Redesigning a nanobody against a DUF4440 domain-containing protein

The target, a DUF4440 domain-containing protein from Bacteroidota: MKKLSISLFIFLLSRITICAQTDPREAELRRMENIEREATMRGDSAVLFGKIWSNEMVVNTPANRVGTVEGTKMQLRTGNLAYASFVRNIEKITFNDNIALVMGEEITKPQQHQQHTGKTVTRRFTNIWKYANNQWFMIGRQATIVKVE

The starting nanobody: EVQLVESGGRLVRTGGSLRLSCAASGYDSIFASYGWFRQAPGKEREVVAAIQDFFDLTWYADSVKGRFTISRDNAKNTVYLQMNSLKPEDTAVYYCARVDIFGRLSLDPKEYDYWGQGTQVTVSS

Predicted complex (target, then binder):
Amino acid sequence: MKKLSISLFIFLLSRITICAQTDPREAELRRMENIEREATMRGDSAVLFGKIWSNEMVVNTPANRVGTVEGTKMQLRTGNLAYASFVRNIEKITFNDNIALVMGEEITKPQQHQQHTGKTVTRRFTNIWKYANNQWFMIGRQATIVKVE
Amino acid sequence: EVQLVESGGRLVRTGGSLRLSCAASGYDSIFASYGWFRQAPGKEREVVAAIQDFFDLTWYADSVKGRFTISRDNAKNTVYLQMNSLKPEDTAVYYCARVDIFGRLSLDPKEYDYWGQGTQVTVSS
């Protein structure tokens, strides 16, 4: 009976340990991802350029172009986002030293009479973050349309 | 400095097709939005189509929807307007324009900061 109780306790500890094995930085990355998503929904370029996106950020866009945020002028125009909704489902966060990789899917519903208005657009994404100066900055992003329905 | 040069405008018959090109030079931006505008004699300049890469946005005026396609070459900093099933009312000077804009397209010519010189399209009966 004593040996069985010890084995059960070890088994429970193993399960608890597995469930608790998350990087403590993960909560911060999820918060940063949500801030970026919300600022995108609001068209809040001041938050994005000032607090989220690195000056060197590189984007592989859904239009299959690679570009940077560098060279954007002070007269960047803004307004309501062309999406009625934007959901980001994070599937994996991986850390390598001061770099974080965040991957998953994004589900958008376009608006404003653009292509795919009235439809649901699914994208696969990768966001790359770097920790510097006591803060995480996005340094790279890829988003690729995989379904329109 | 950003410069835009249109080409490809010419005389075509009703029902014909034509592709306009807009070669862009100067610095690039993932927030660049391009529009094709047209102005017929005695008319105000009107937006025909617009495109933006960052959110993969496109828009078409009702008068051209299904007949015209705006596109951008992945490697060339060139924006195209493919015009099919042309009608005499499509006769105009066509202009390419650019604005750097986040989160939306612009349909207002007053918001566009860079303009080409225009290319004449004439559709005969």
């Amino acid at each position: 009976m004593k040996k069985l109780s010890i084995s059960l306790f070890i088994f429970l500890l193993s399960r608890i340990t597995i469930c608790a094995q998350t990087d403590p930085r993960e909560a911060e990355l999820r918060r940063m991802e949500n801030i970026e998503r919300e600022a995108t929904m609001r068209g809040d370029s001041a938050v994005l350029f000032g607090k989220i996106w690195s000056n060197e950020m590189v984007v592989n866009t859904p239009a299959n172009r690679v570009g940077t945020v560098e060279g954007t002028k002070m007269q960047l125009r803004t307004g309501n986002l062309a999406y009625a909704s934007f959901v980001r489902n994070i599937e994996k966060i991986t850390f390598n030293d001061n770099i974080a990789l965040v991957m998953g899917e994004e589900i958008t519903k376009p608006q404003q009479h653009q292509q795919h208005t009235g439809k649901t657009v699914t994208r696969r994404f990768t966001n790359i973050w770097k920790y510097a100066n006591n803060q995480w900055f996005m340094i790279g992003r890829q988003a690729t349309i995989v379904k329109v329905e | 400095e950003v410069q835009l040069v249109e080409s490809g405008g010419r005389l075509v018959r009703t029902g014909g097709s034509l592709r306009l090109s807009c070669a862009a030079s100067g610095y690039d931006s993932i927030f660049a939005s391009y529009g094709w505008f047209r102005q017929a004699p005695g008319k105000e300049r009107e937006v025909v189509a617009a495109i933006q890469d960052f959110f993969d946005l496109t828009w078409y005026a009702d008068s051209v929807k299904g007949r015209f396609t705006i596109s951008r070459d992945n490697a060339k900093n060139t924006v195209y307007l493919q015009m099919n099933s042309l009608k005499p009312e499509d006769t105009a000077v066509y202009y390419c324009a650019r604005v750097d804009i986040f989160g939306r397209l612009s349909l207002d010519p007053k918001e566009y900061d860079y303009w080409g010189q225009g290319t004449q399209v004439t559709v005969s009966s």

At the site, binder F31 (CDR1), F54 (CDR2) and F102 (CDR3) gathered around target W53. Binder D28 and D53 formed salt bridges with target R65, while CDR3 ran along the target loop from R77 to A82. Numbering is sequential along each chain, with no antibody scheme.

None of these binders was made or assayed; structures and binding effects alike were predicted. Each mutant was built on the best design so far, called the template.

1. The predicted effect of F31→Y/D100→S on binding was detrimental. F31 had nestled among target F49, W53, V69 and L76, and D100 had hydrogen-bonded to target R77, backbone to backbone. The mutant could not be placed reliably. A hydroxyl may have suited that greasy pocket poorly, though neither substitution was tried alone.

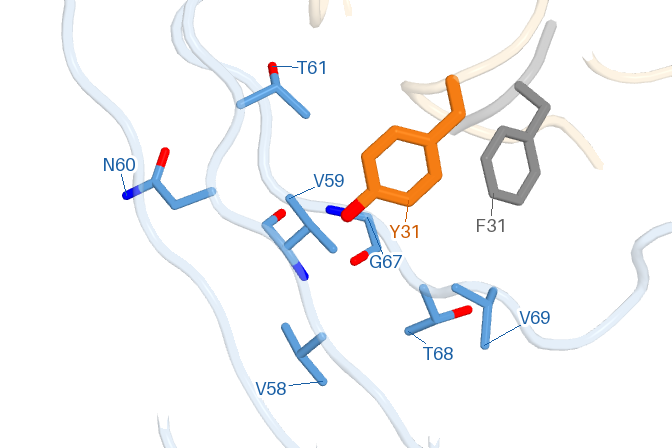
F31→Y overlaid on the template pose near target V59, T61 and V69, with the old side chain gray, the new orange and the target blue. Only one of the repeated predictions is pictured each time, with dashes for its possible hydrogen bonds; the text follows the consensus of the predictions, so the two can differ.

2. The D100→E/F102→N mutant was expected to bind less avidly than the template. F102 had lain against target T40, G43, L48, W53 and L76, a largely nonpolar surface that a small, polar asparagine would cover badly. That seemed the likelier cause, but no dependable pose emerged to check it.

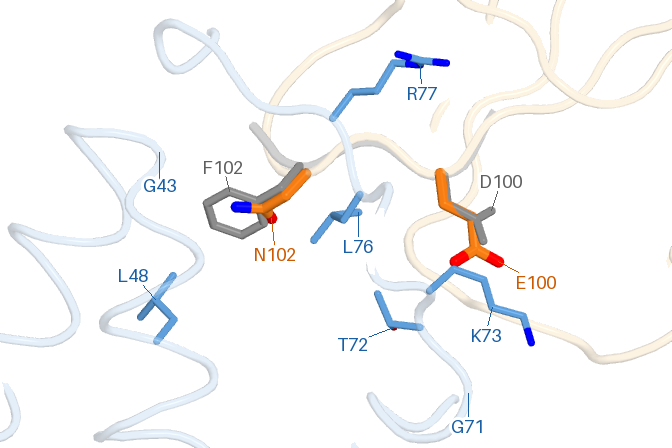
D100→E/F102→N overlaid on the template pose near target L48, L76 and R77.

3. Predicted binding after F31→W/V99→E was reduced, and the binding geometry was uncertain. Glutamate might have paired with target R77, which V99 had touched, but tryptophan may have crowded the pocket. Both larger rings at position 31 had now accompanied losses.

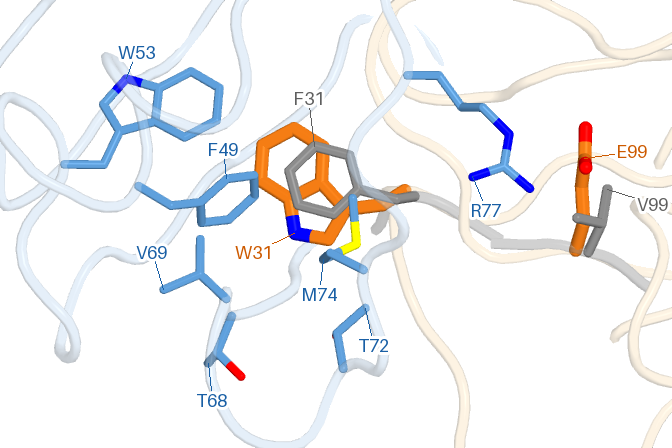
F31→W/V99→E with target F49, W53, V69 and R77.

4. By the model's reckoning, S33→Q/R104→Y was a stronger binder than the template, and replaced it. Position 33 made no lasting contact either way. Y104 exchanged arginine's hydrogen bond to the target T78 backbone for packing against that residue, and binder F102 gained a backbone bond to target G79. Removing a positive charge near target R77 may have helped.

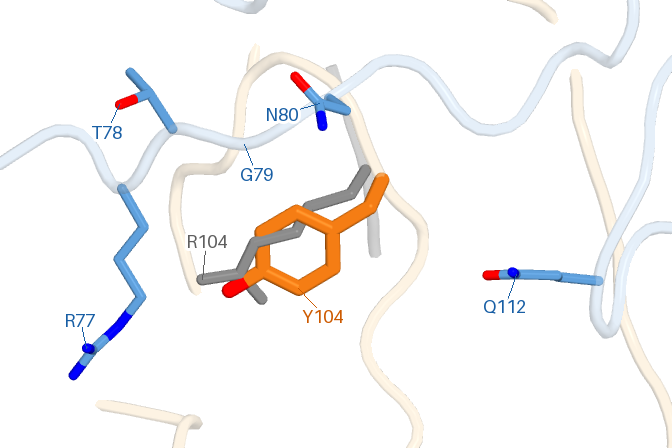
R104→Y beside target R77, T78 and G79.

5. The F54→M/D56→L mutant was dropped, predicted to bind worse. M54 still met target W53, and L56 kept aspartate's contacts with target P62, A63 and I145, while binder V99 lost target R77. Perhaps flexible methionine matched the tryptophan less well than a flat ring had.

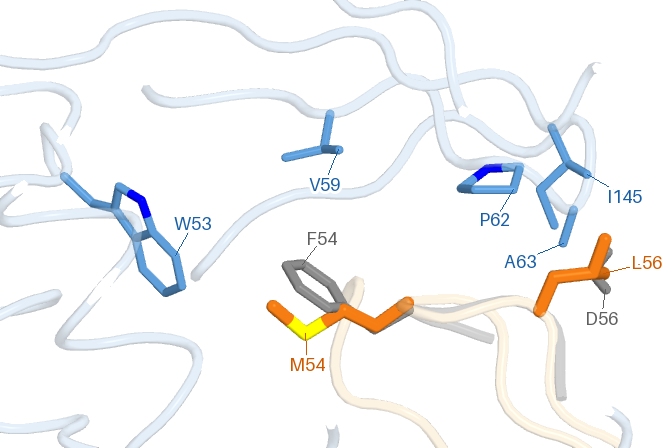
F54→M/D56→L with target W53, V59, P62 and I145.

6. The computed effect of D56→L/L105→V was favorable, and both substitutions were carried forward. L56 again lay on nonpolar target P62, A63 and I145, while V105 lost leucine's faint touch on target H113. Elsewhere, binder F31 reached target M74. Since L56 was tolerated here, suspicion for the previous loss fell on M54.

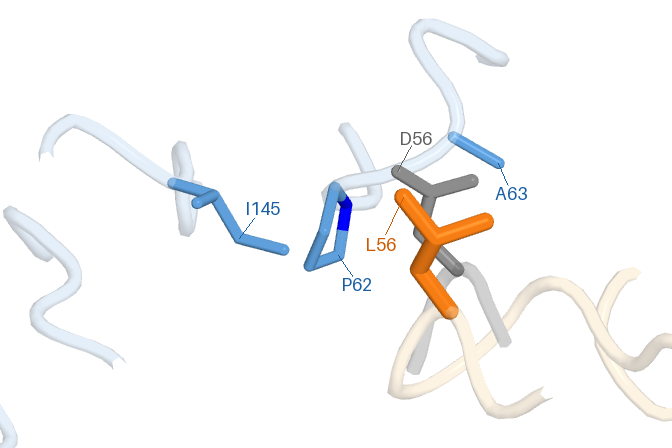
D56→L beside target P62, A63 and I145.

7. The V105→L/E111→D mutant was expected to bind less avidly than the template. Position 105 stayed off the interface. E111 had both hydrogen-bonded to target R77 and packed against it, whereas D111 only grazed it, suggesting that the same charge on a shorter side chain was not enough.

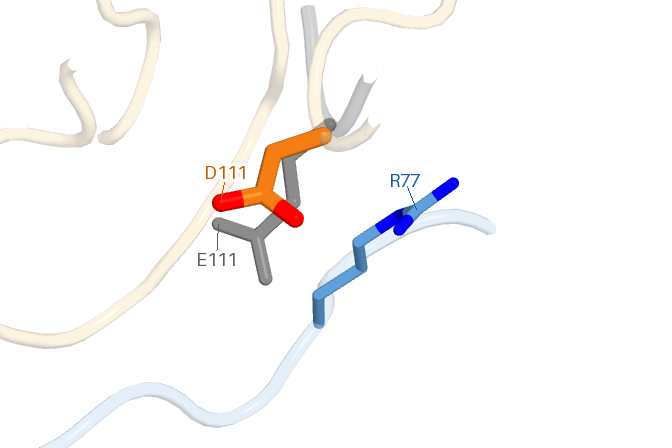
E111→D beside target R77.

8. Modelled binding after T58→N/G103→V was reduced. N58 gained a backbone bond to target H113 and V103 met target G43, but the nanobody shifted, and its F31 lost target M74 and L76. A branched side chain probably fitted poorly where glycine had skimmed the target loop.

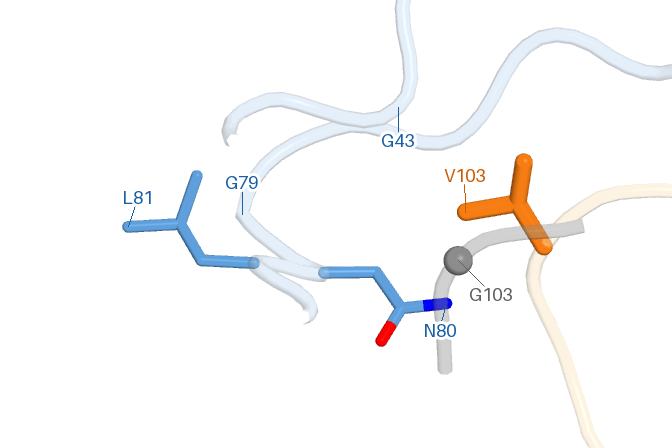
G103→V with target G43, G79, N80 and L81.

9. By the model's reckoning, L56→D/Y104→S bound more strongly, and it became the template. S104 traded tyrosine's packing on target T78 and G79 for contact and a backbone hydrogen bond with target N80. The restored D56 still touched target P62 and I145. A small residue at 104 may have let the two backbones pair more closely.

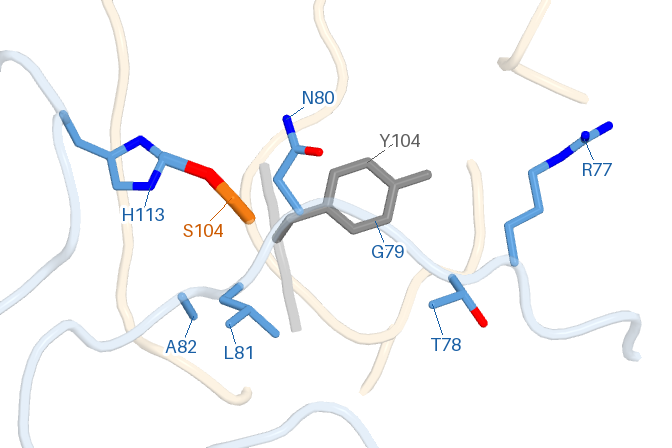
Y104→S beside target T78, G79 and N80.

10. The I101→L/G103→A mutant was set aside as a weaker predicted binder. I101 had spanned target R77, T78 and G79; leucine reached only R77. A103 made a backbone bond to target A82, but binder F54 lost target W53. Losing either β-branching at 101 or glycine's flexibility at 103 could have disturbed the fit.

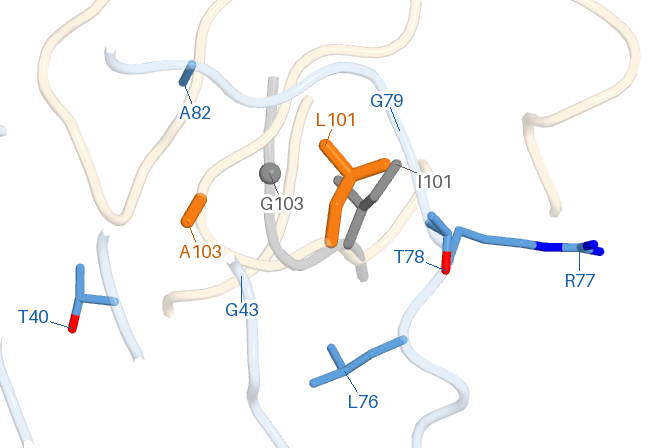
I101→L/G103→A with target R77, T78, G79 and A82.

11. The predicted effect of Y27→R/D53→L was severely detrimental. R27 gained a hydrogen bond to target Q75. L53, however, forfeited the salt bridge to target R65 and most of the packing on target T61, A63 and R65. Losing that charge pair was the likeliest cause.

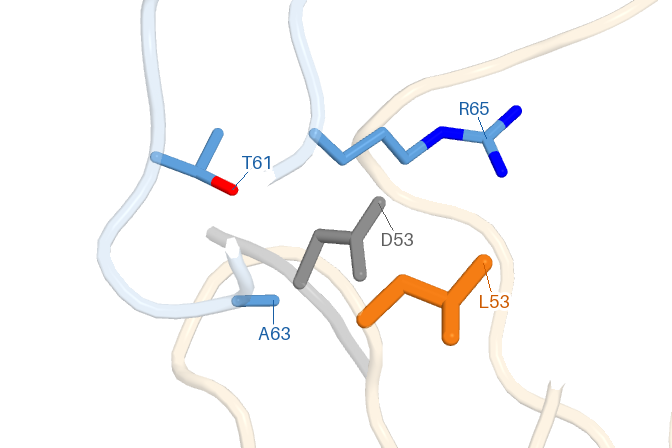
D53→L beside target T61, A63 and R65.

12. The D28→N/I101→V mutant was expected to bind more avidly than the template, and took its place. N28 gave up a salt bridge to target R65, and V101 kept only target R77, so the local contacts did not explain the gain. Elsewhere, binder E111 gained a salt bridge to target R77 and binder N74 bonded to the target V66 backbone, which may have compensated.

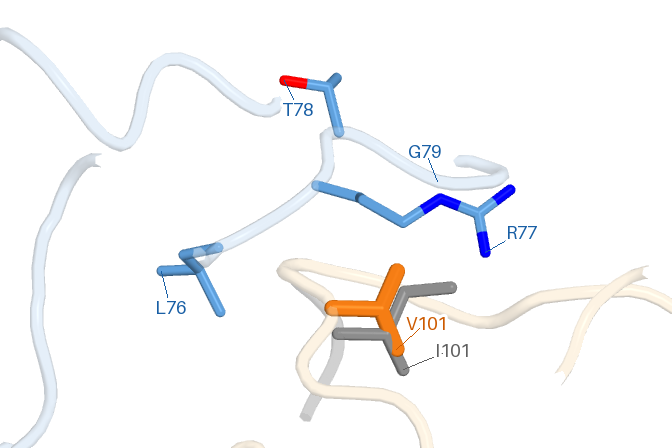
I101→V beside target R77, T78 and G79.

13. Computed binding after L57→I/V101→G was reduced. Position 57 moved from target H113 to Q114. G101 scarcely reached target R77, and binder F102 lost its backbone bond to target G79. Glycine plausibly both removed packing and loosened CDR3.

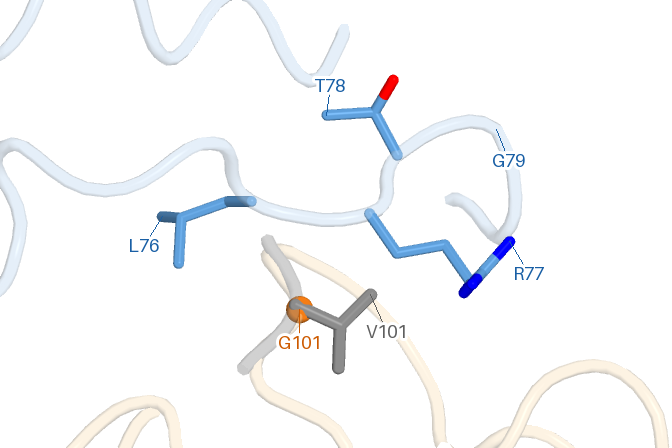
V101→G beside target L76, R77 and G79.

14. By the model's reckoning, D53→M/D56→W was a far weaker binder than the template. No trustworthy pose was found. Methionine could not replace the salt bridge from D53 to target R65, and tryptophan may have been too bulky where D56 had met target P62 and A63.

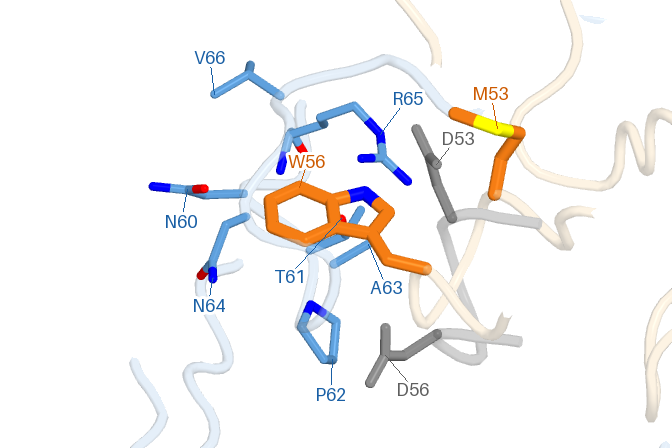
D53→M/D56→W overlaid on the template pose near target P62, A63 and R65.

15. The F55→S/V101→I mutant was dropped, predicted to bind far worse, and had no convincing placement. Isoleucine at 101 had served in earlier templates, which pointed toward position 55. There, serine could hardly reproduce the ring's packing against target A82 and Y83.

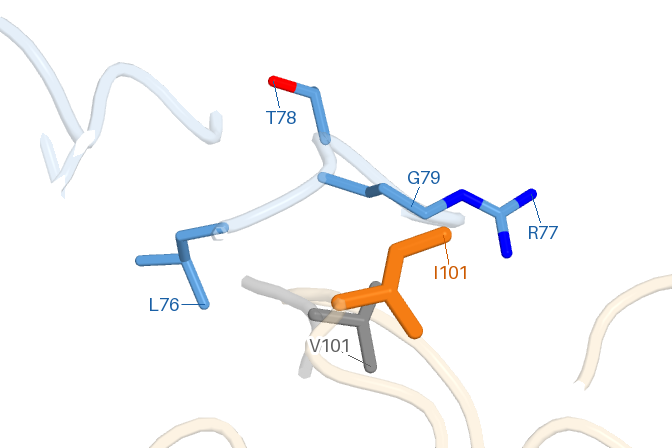
V101→I overlaid on the template pose near target R77, T78 and G79.

16. The modelled effect of D53→N/T58→E was strongly detrimental, leaving the pose unresolved. Asparagine kept roughly the shape of D53 without its charge, suggesting that target R65 needed an acidic partner here. T58 had only brushed target Q114 and Q115, though a new charge there may also have contributed.

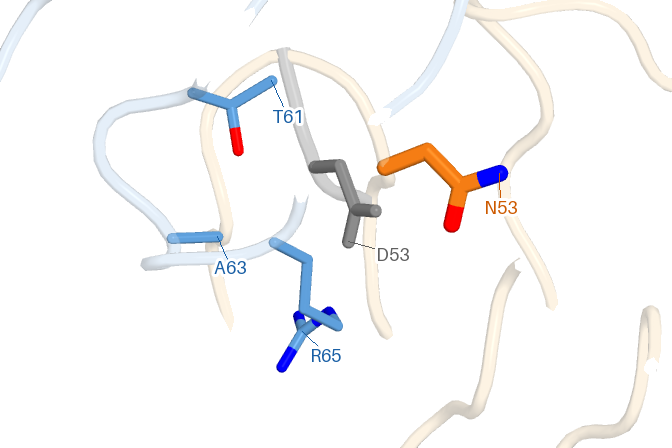
D53→N overlaid on the template pose near target T61, A63 and R65.

The best design was mutant 12, carrying D28→N/S33→Q/I101→V/R104→S/L105→V. Its interface was modelled with confidence, and it was predicted to bind far better than the starting nanobody.

Its sequence: EVQLVESGGRLVRTGGSLRLSCAASGYNSIFAQYGWFRQAPGKEREVVAAIQDFFDLTWYADSVKGRFTISRDNAKNTVYLQMNSLKPEDTAVYYCARVDVFGSVSLDPKEYDYWGQGTQVTVSS

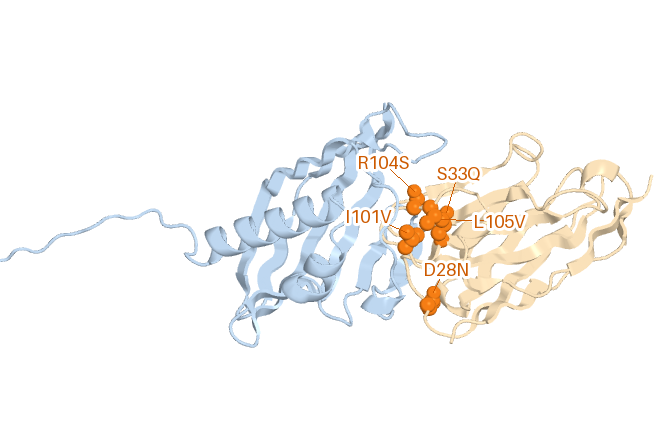
The final complex, with the target pale blue, the binder pale orange and the substituted side chains as orange spheres.

For this target, the predictions favored phenylalanines at binder positions 31, 54 and 102 around target W53, and another at 55 against target A82 and Y83. They favored an acid for each of two target arginines: binder D53 for R65, and the longer E111 for R77. The salt bridge from binder D28 was dispensable, and position 56 accepted aspartate or leucine.

In CDR3, they favored compact residues (valine at 101, glycine at 103, serine at 104) in a stretch that paired its backbone with target R77, G79 and N80. Because substitutions came in pairs, individual blame remained an inference, but the changes to avoid were neutralizing D53, enlarging F31, replacing the interface phenylalanines with nonaromatic residues, shortening E111 and adding a side chain at 103.